Side-chain substitutions in a nanobody against a MoaD/ThiS family protein

The target was a MoaD/ThiS family protein from Alphaproteobacteria.

Target sequence: MKILFFGRLADSLGRELELDVPETGCTVAELRGRLAGAVSSPGVRACIDRVIVADSARVLPHHEVAFVPPLSGG

Starting nanobody, numbered sequentially along the chain: QVQLVESGGGLVQAGGSLRLSCAASGFTFPILFKHWYRQAPGKEREWVAAISTEGGSTHYADSVKGRFTISRDNAKNTVYLQMNSLKPEDTAVYYCNVIVRLRDGVLRQYWGQGTQVTVSS

Nothing here was measured: every structure and outcome came from computational prediction.

The first variant changed two CDR3 residues, isoleucine 99 to leucine and arginine 101 to valine. Ile99 had rested against the target's Leu17, while Arg101 touched target Leu13 and hydrogen-bonded to the backbone of Asp11 and Ser12. The predicted effect on binding was a large impairment. The variant could not be placed reliably on the target. Valine cannot make arginine's side-chain hydrogen bonds, which may have mattered, but neither substitution was tested alone. The starting design remained the incumbent, the best design so far.

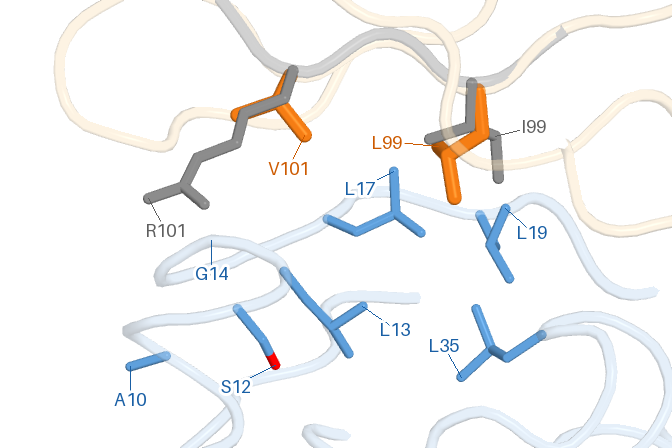
Isoleucine 99 to leucine and arginine 101 to valine, laid onto the earlier pose near target Ser12, Leu13 and Leu17, with old side chains gray, new ones orange and target residues blue. In every panel, a dashed line is a polar contact in that particular model; the description keeps to bonds found in a majority of the models.

Next came glycine 105 to methionine, also in CDR3, where the glycine had shared a backbone hydrogen bond with the target's Arg15. This variant was expected to bind about as well as the incumbent. Methionine kept the bond and added contact with target Ala10, Gly14 and Arg15, but the binder's Tyr37, Leu107 and Gln109 each lost a contact. The gains and losses may have cancelled, and glycine stayed.

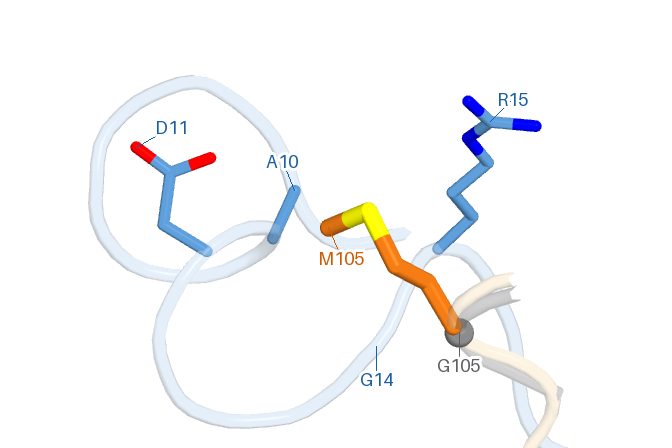
Glycine 105 to methionine, with target Ala10, Asp11, Gly14 and Arg15.

In CDR1, leucine 32 to tyrosine replaced a side chain that lay against Leu13, in a target helix. The variant performed far worse than the incumbent in the prediction. No dependable binding arrangement emerged, so there were no new contacts to inspect. A rigid aromatic ring may have been a poor fit in leucine's place, and it was not kept.

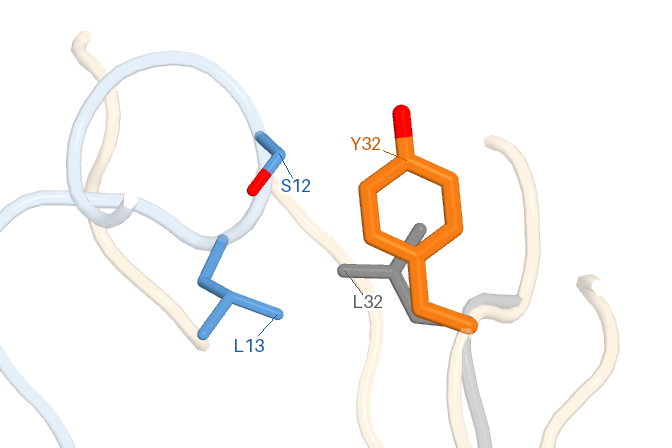
Leucine 32 to tyrosine, with target Ser12 and Leu13.

Leucine 107 to methionine altered a CDR3 residue that touched the target's Phe5, Leu13, Gly14, Glu16 and Leu17. The substitution was predicted to favor the interaction. Methionine kept four of those neighbors, and its contact with Glu16 became a hydrogen bond between the two backbones. Its flexible, unbranched side chain probably filled this hydrophobic patch while letting the main chain settle against the target's strand. This variant became the incumbent.

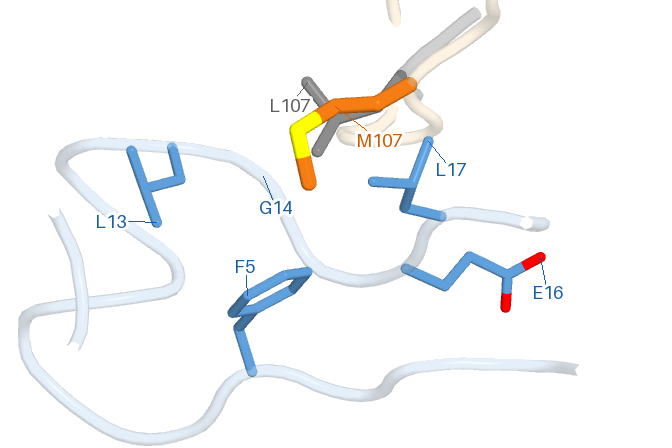
Leucine 107 to methionine, with target Phe5, Leu13, Gly14, Glu16 and Leu17.

The next variant combined phenylalanine 33 to isoleucine in CDR1 with serine 57 to alanine in CDR2. Phe33 had reached the target's Leu13, Leu35, Ala36 and Ala38, and Ser57 had hydrogen-bonded to the backbone of Ala36. Together they amounted to a predicted upgrade to binding. Ile33 touched only Leu35 and Ala36, and Ala57 just grazed Ala36, so the contacts did not explain the gain. Neither substitution could be credited separately, and both were carried forward.

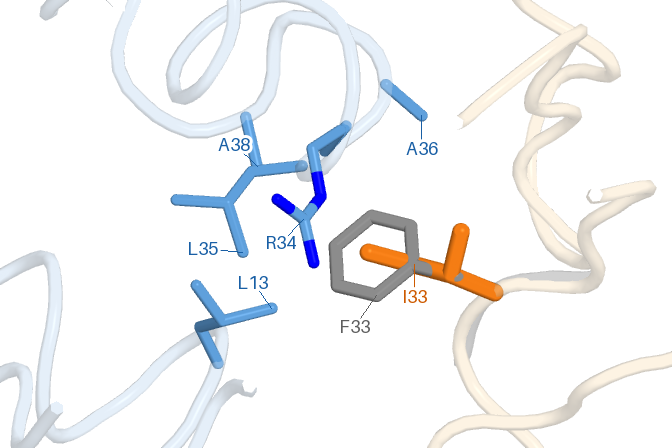
Phenylalanine 33 to isoleucine, with target Leu13, Arg34, Leu35, Ala36 and Ala38.

Leucine 32 to serine put a small polar residue where the binder met the target's Leu13. The computed verdict was a probable impairment. Serine made no lasting contact with the target, presumably being too short and too polar to cover a leucine side chain. The incumbent stood.

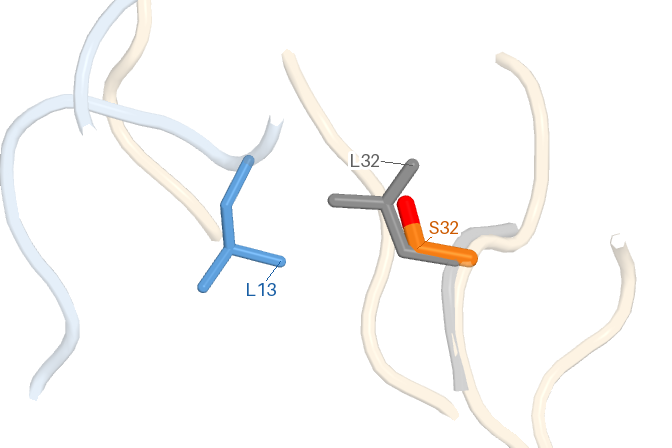
Leucine 32 to serine, with target Leu13.

In CDR2, serine 52 to valine changed a residue that only brushed Ala36, in a target loop. This variant was expected to bind less tightly than the incumbent. Valine made fuller contact with Ala36, and the binder's Gly105 gained a backbone hydrogen bond with target Glu16, but binder Ala50 lost touch with target Arg34. The extra bulk may have nudged the neighboring surface out of place. Serine was retained.

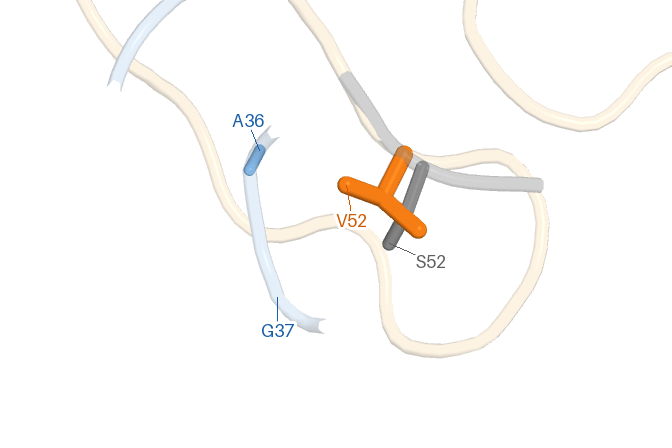
Serine 52 to valine, with target Ala36 and Gly37.

Isoleucine 33 to leucine swapped one isomer for another at the binder position facing target Leu35 and Ala36. In the model, the variant performed worse than the incumbent. Leucine held on to Leu35 but lost Ala36. With size and hydrophobicity essentially unchanged, shape was the likely cause, since isoleucine branches closer to the backbone. Ile33 stayed.

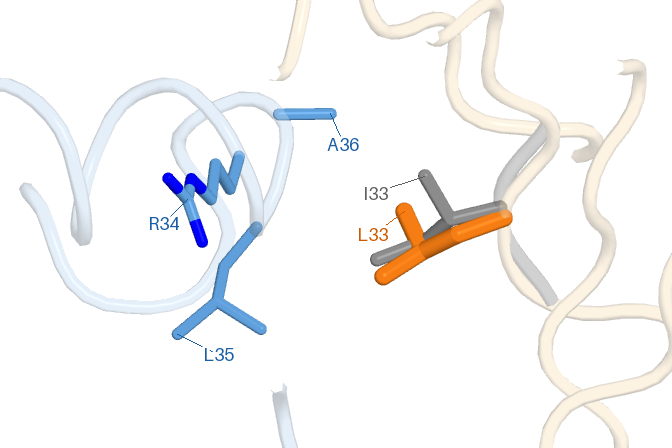
Isoleucine 33 to leucine, with target Arg34, Leu35 and Ala36.

Leucine 32 to proline placed a ring at the binder's contact with target Leu13. The interaction was predicted to be disfavored. Proline still touched Leu13, so the contacts alone did not account for the decline. It is shorter than leucine and restricts the backbone, either of which could have spoiled the fit of CDR1. The incumbent was unchanged.

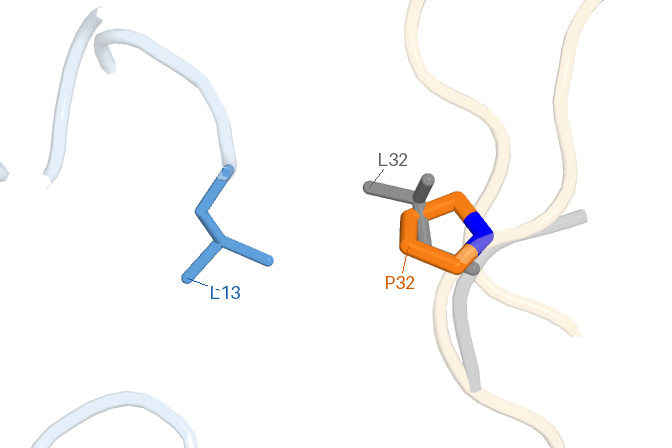
Leucine 32 to proline, with target Leu13.

Toward the end of CDR3, glutamine 109 to lysine replaced a residue that touched the target's Leu19 and hydrogen-bonded to the backbone of Glu18. This was a large downgrade to predicted binding. Lysine kept the hydrogen bond but leaned on Leu17 in place of Leu19. The binder's Arg101 gained a bond to the target's Ser12 backbone, while its Tyr37 lost packing with target Arg34, and its Val106 and Met107 lost contacts with target Glu16. The long, positive side chain seemed to unsettle the binder's fit along the strand, and it was dropped.

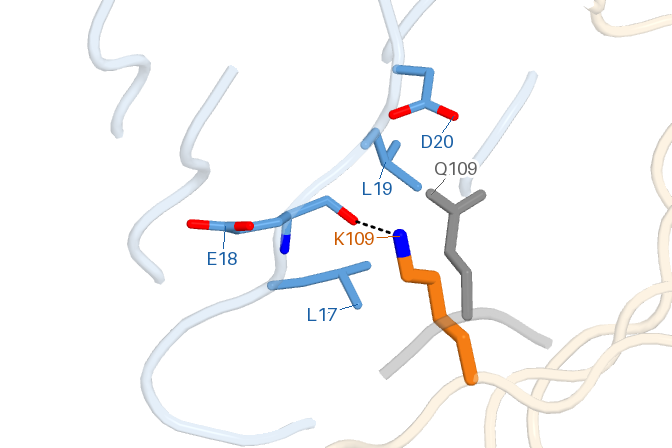
Glutamine 109 to lysine, with target Leu17, Glu18, Leu19 and Asp20.

Isoleucine 33 to lysine was paired with histidine 35 to glutamine. The binder's Ile33 had sat against target Leu35 and Ala36, and its His35 had hydrogen-bonded to the backbone of target Arg34. The likely effect on binding was a severe impairment. The model found no convincing placement for this variant. A charge on a hydrophobic surface and a disturbed hydrogen bond were both plausible causes, but they could not be separated. Neither substitution was kept.

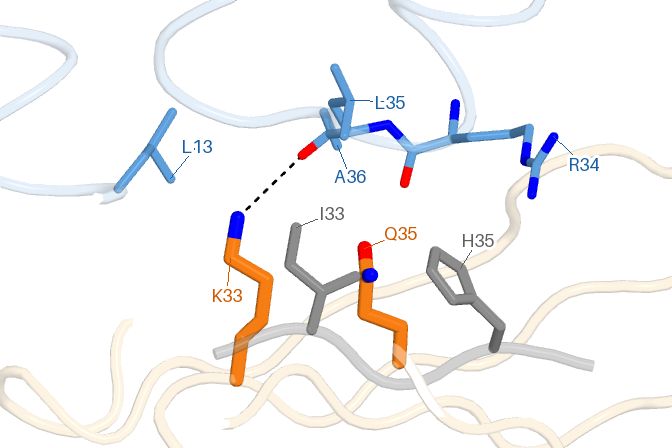
Isoleucine 33 to lysine and histidine 35 to glutamine, with target Leu13, Arg34, Leu35 and Ala36.

Another CDR1 pair, leucine 32 to tyrosine and isoleucine 33 to valine, changed the residues covering the target's Leu13, Leu35 and Ala36. The variant was expected to bind far less tightly than the incumbent. Tyrosine touched Leu13 and Leu35 and hydrogen-bonded to the backbone of Leu35 and Ala36, while valine was left skimming target Arg34. The ring may have crowded its neighbor away, and tyrosine had already fared badly alone, though valine's share was unknown. The incumbent held.

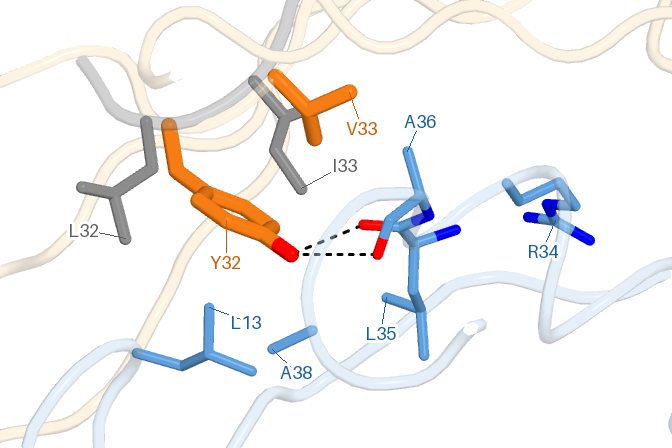
Leucine 32 to tyrosine and isoleucine 33 to valine, with target Leu13, Arg34, Leu35, Ala36 and Ala38.

Glutamine 109 to glutamate put a negative charge on the binder residue that met target Leu19 and the Glu18 backbone. The variant performed better than the incumbent in the prediction. Glutamate stayed against Leu19, and the hydrogen bond moved to the backbone of target Asp20. In the binder's framework, Glu44 gained contact and a hydrogen bond with target Thr24, and Arg45 recovered a salt bridge to Asp20 seen in the starting design. Simple attraction to the acidic Glu18 and Asp20 would have favored lysine, so the benefit more likely came from better seating of this edge of the binder. This became the new incumbent.

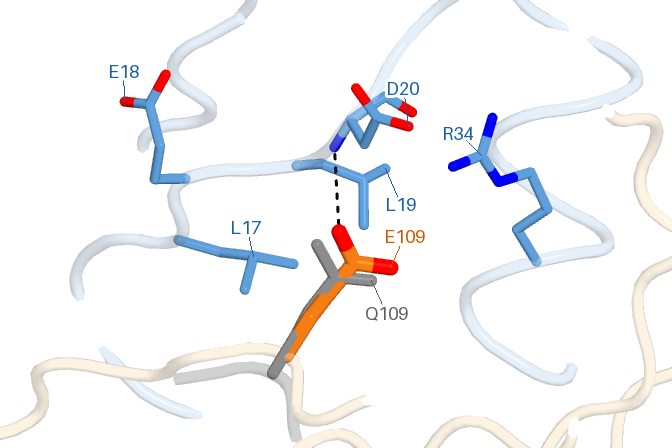
Glutamine 109 to glutamate, with target Leu17, Glu18, Leu19, Asp20 and Arg34.

Leucine 32 to aspartate introduced a negative charge at the binder's contact with target Leu13. The interaction was predicted to be strongly disfavored. Aspartate hardly reached Leu13, and a short, charged group probably lost access to water there with little in return. It was not adopted.

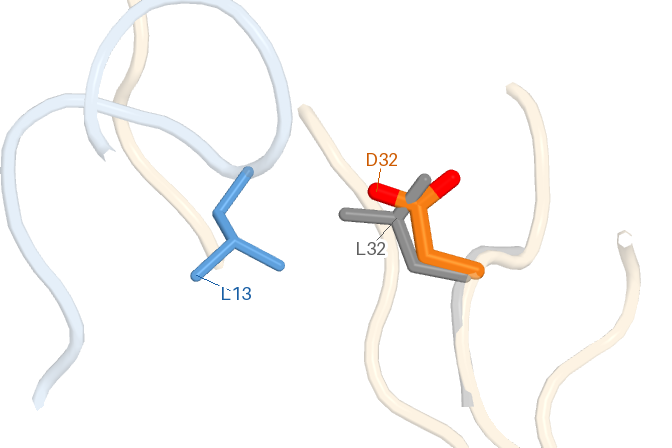
Leucine 32 to aspartate, with target Leu13.

Leucine 32 to methionine set an unbranched side chain against the same target residue, Leu13. This was a roughly neutral substitution for predicted binding. Methionine preserved the contact, while the binder's Arg101 traded a hydrogen bond to the target's Leu13 backbone for one to Ala10, and binder Arg45 lost its salt bridge. Similar size and hydrophobicity probably let methionine stand in, but with no gain, leucine stayed.

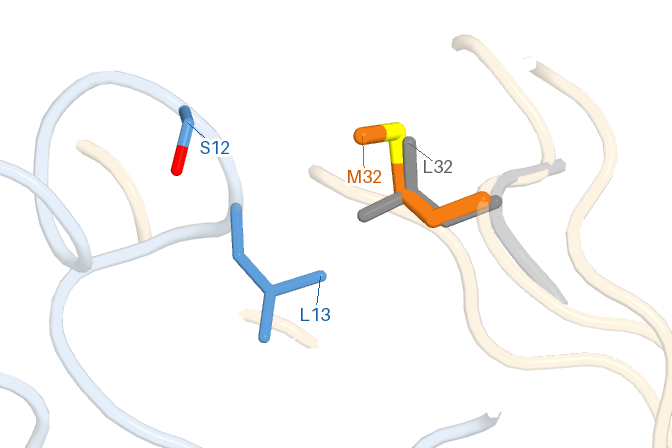
Leucine 32 to methionine, with target Ser12 and Leu13.

Serine 52 to histidine brought a ring to the CDR2 position that lightly touched target Ala36. The computed result was a large impairment. Histidine pressed against Ala36 and hydrogen-bonded to the backbone of target Leu35, but the binder's Ile33 lost its own contact with Ala36. As with valine, a larger residue here appeared to gain contact at a neighbor's expense, and serine was kept.

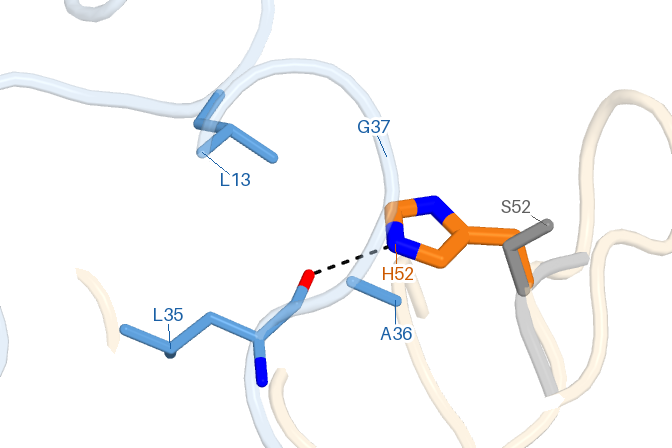
Serine 52 to histidine, with target Leu13, Leu35, Ala36 and Gly37.

The best design overall carried four substitutions: phenylalanine 33 to isoleucine, serine 57 to alanine, leucine 107 to methionine and glutamine 109 to glutamate. It was predicted to bind far better than the starting nanobody, and its interface was modelled with confidence.

Final sequence: QVQLVESGGGLVQAGGSLRLSCAASGFTFPILIKHWYRQAPGKEREWVAAISTEGGATHYADSVKGRFTISRDNAKNTVYLQMNSLKPEDTAVYYCNVIVRLRDGVMREYWGQGTQVTVSS

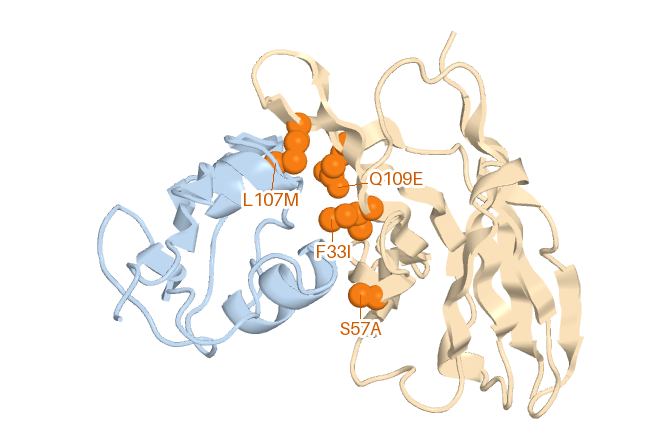
The whole final complex, with the target pale blue, the binder pale orange and the side chains that differ from the start as orange spheres.

For this target, the predictions favored medium-sized hydrophobic side chains fitted closely to its nonpolar surface. In the binder, that meant leucine or methionine at 32 against target Leu13, isoleucine at 33 against Leu35 and Ala36, and methionine at 107 against Phe5, Leu13 and Leu17. They also favored a CDR3 that hydrogen-bonded to the target's backbone, with Arg101 at the helix, residues 104, 105 and 107 along Arg15 and Glu16, and glutamate at 109 reaching Asp20. The binder's His35, Tyr37, Trp47 and Ala50 gathered around target Arg34, while its Glu44 and Arg45 held the loop from Asp20 to Thr24, though none of these was varied alone.

The predictions argued against tyrosine, proline, serine or aspartate at binder position 32, leucine at 33, lysine at 109, and residues bulkier than serine at 52. The paired substitutions at 99 and 101, and at 33 and 35, also scored as ones to avoid. Extra contacts at one position were a poor guide, and the predictions favored them only when the rest of the interface stayed in place.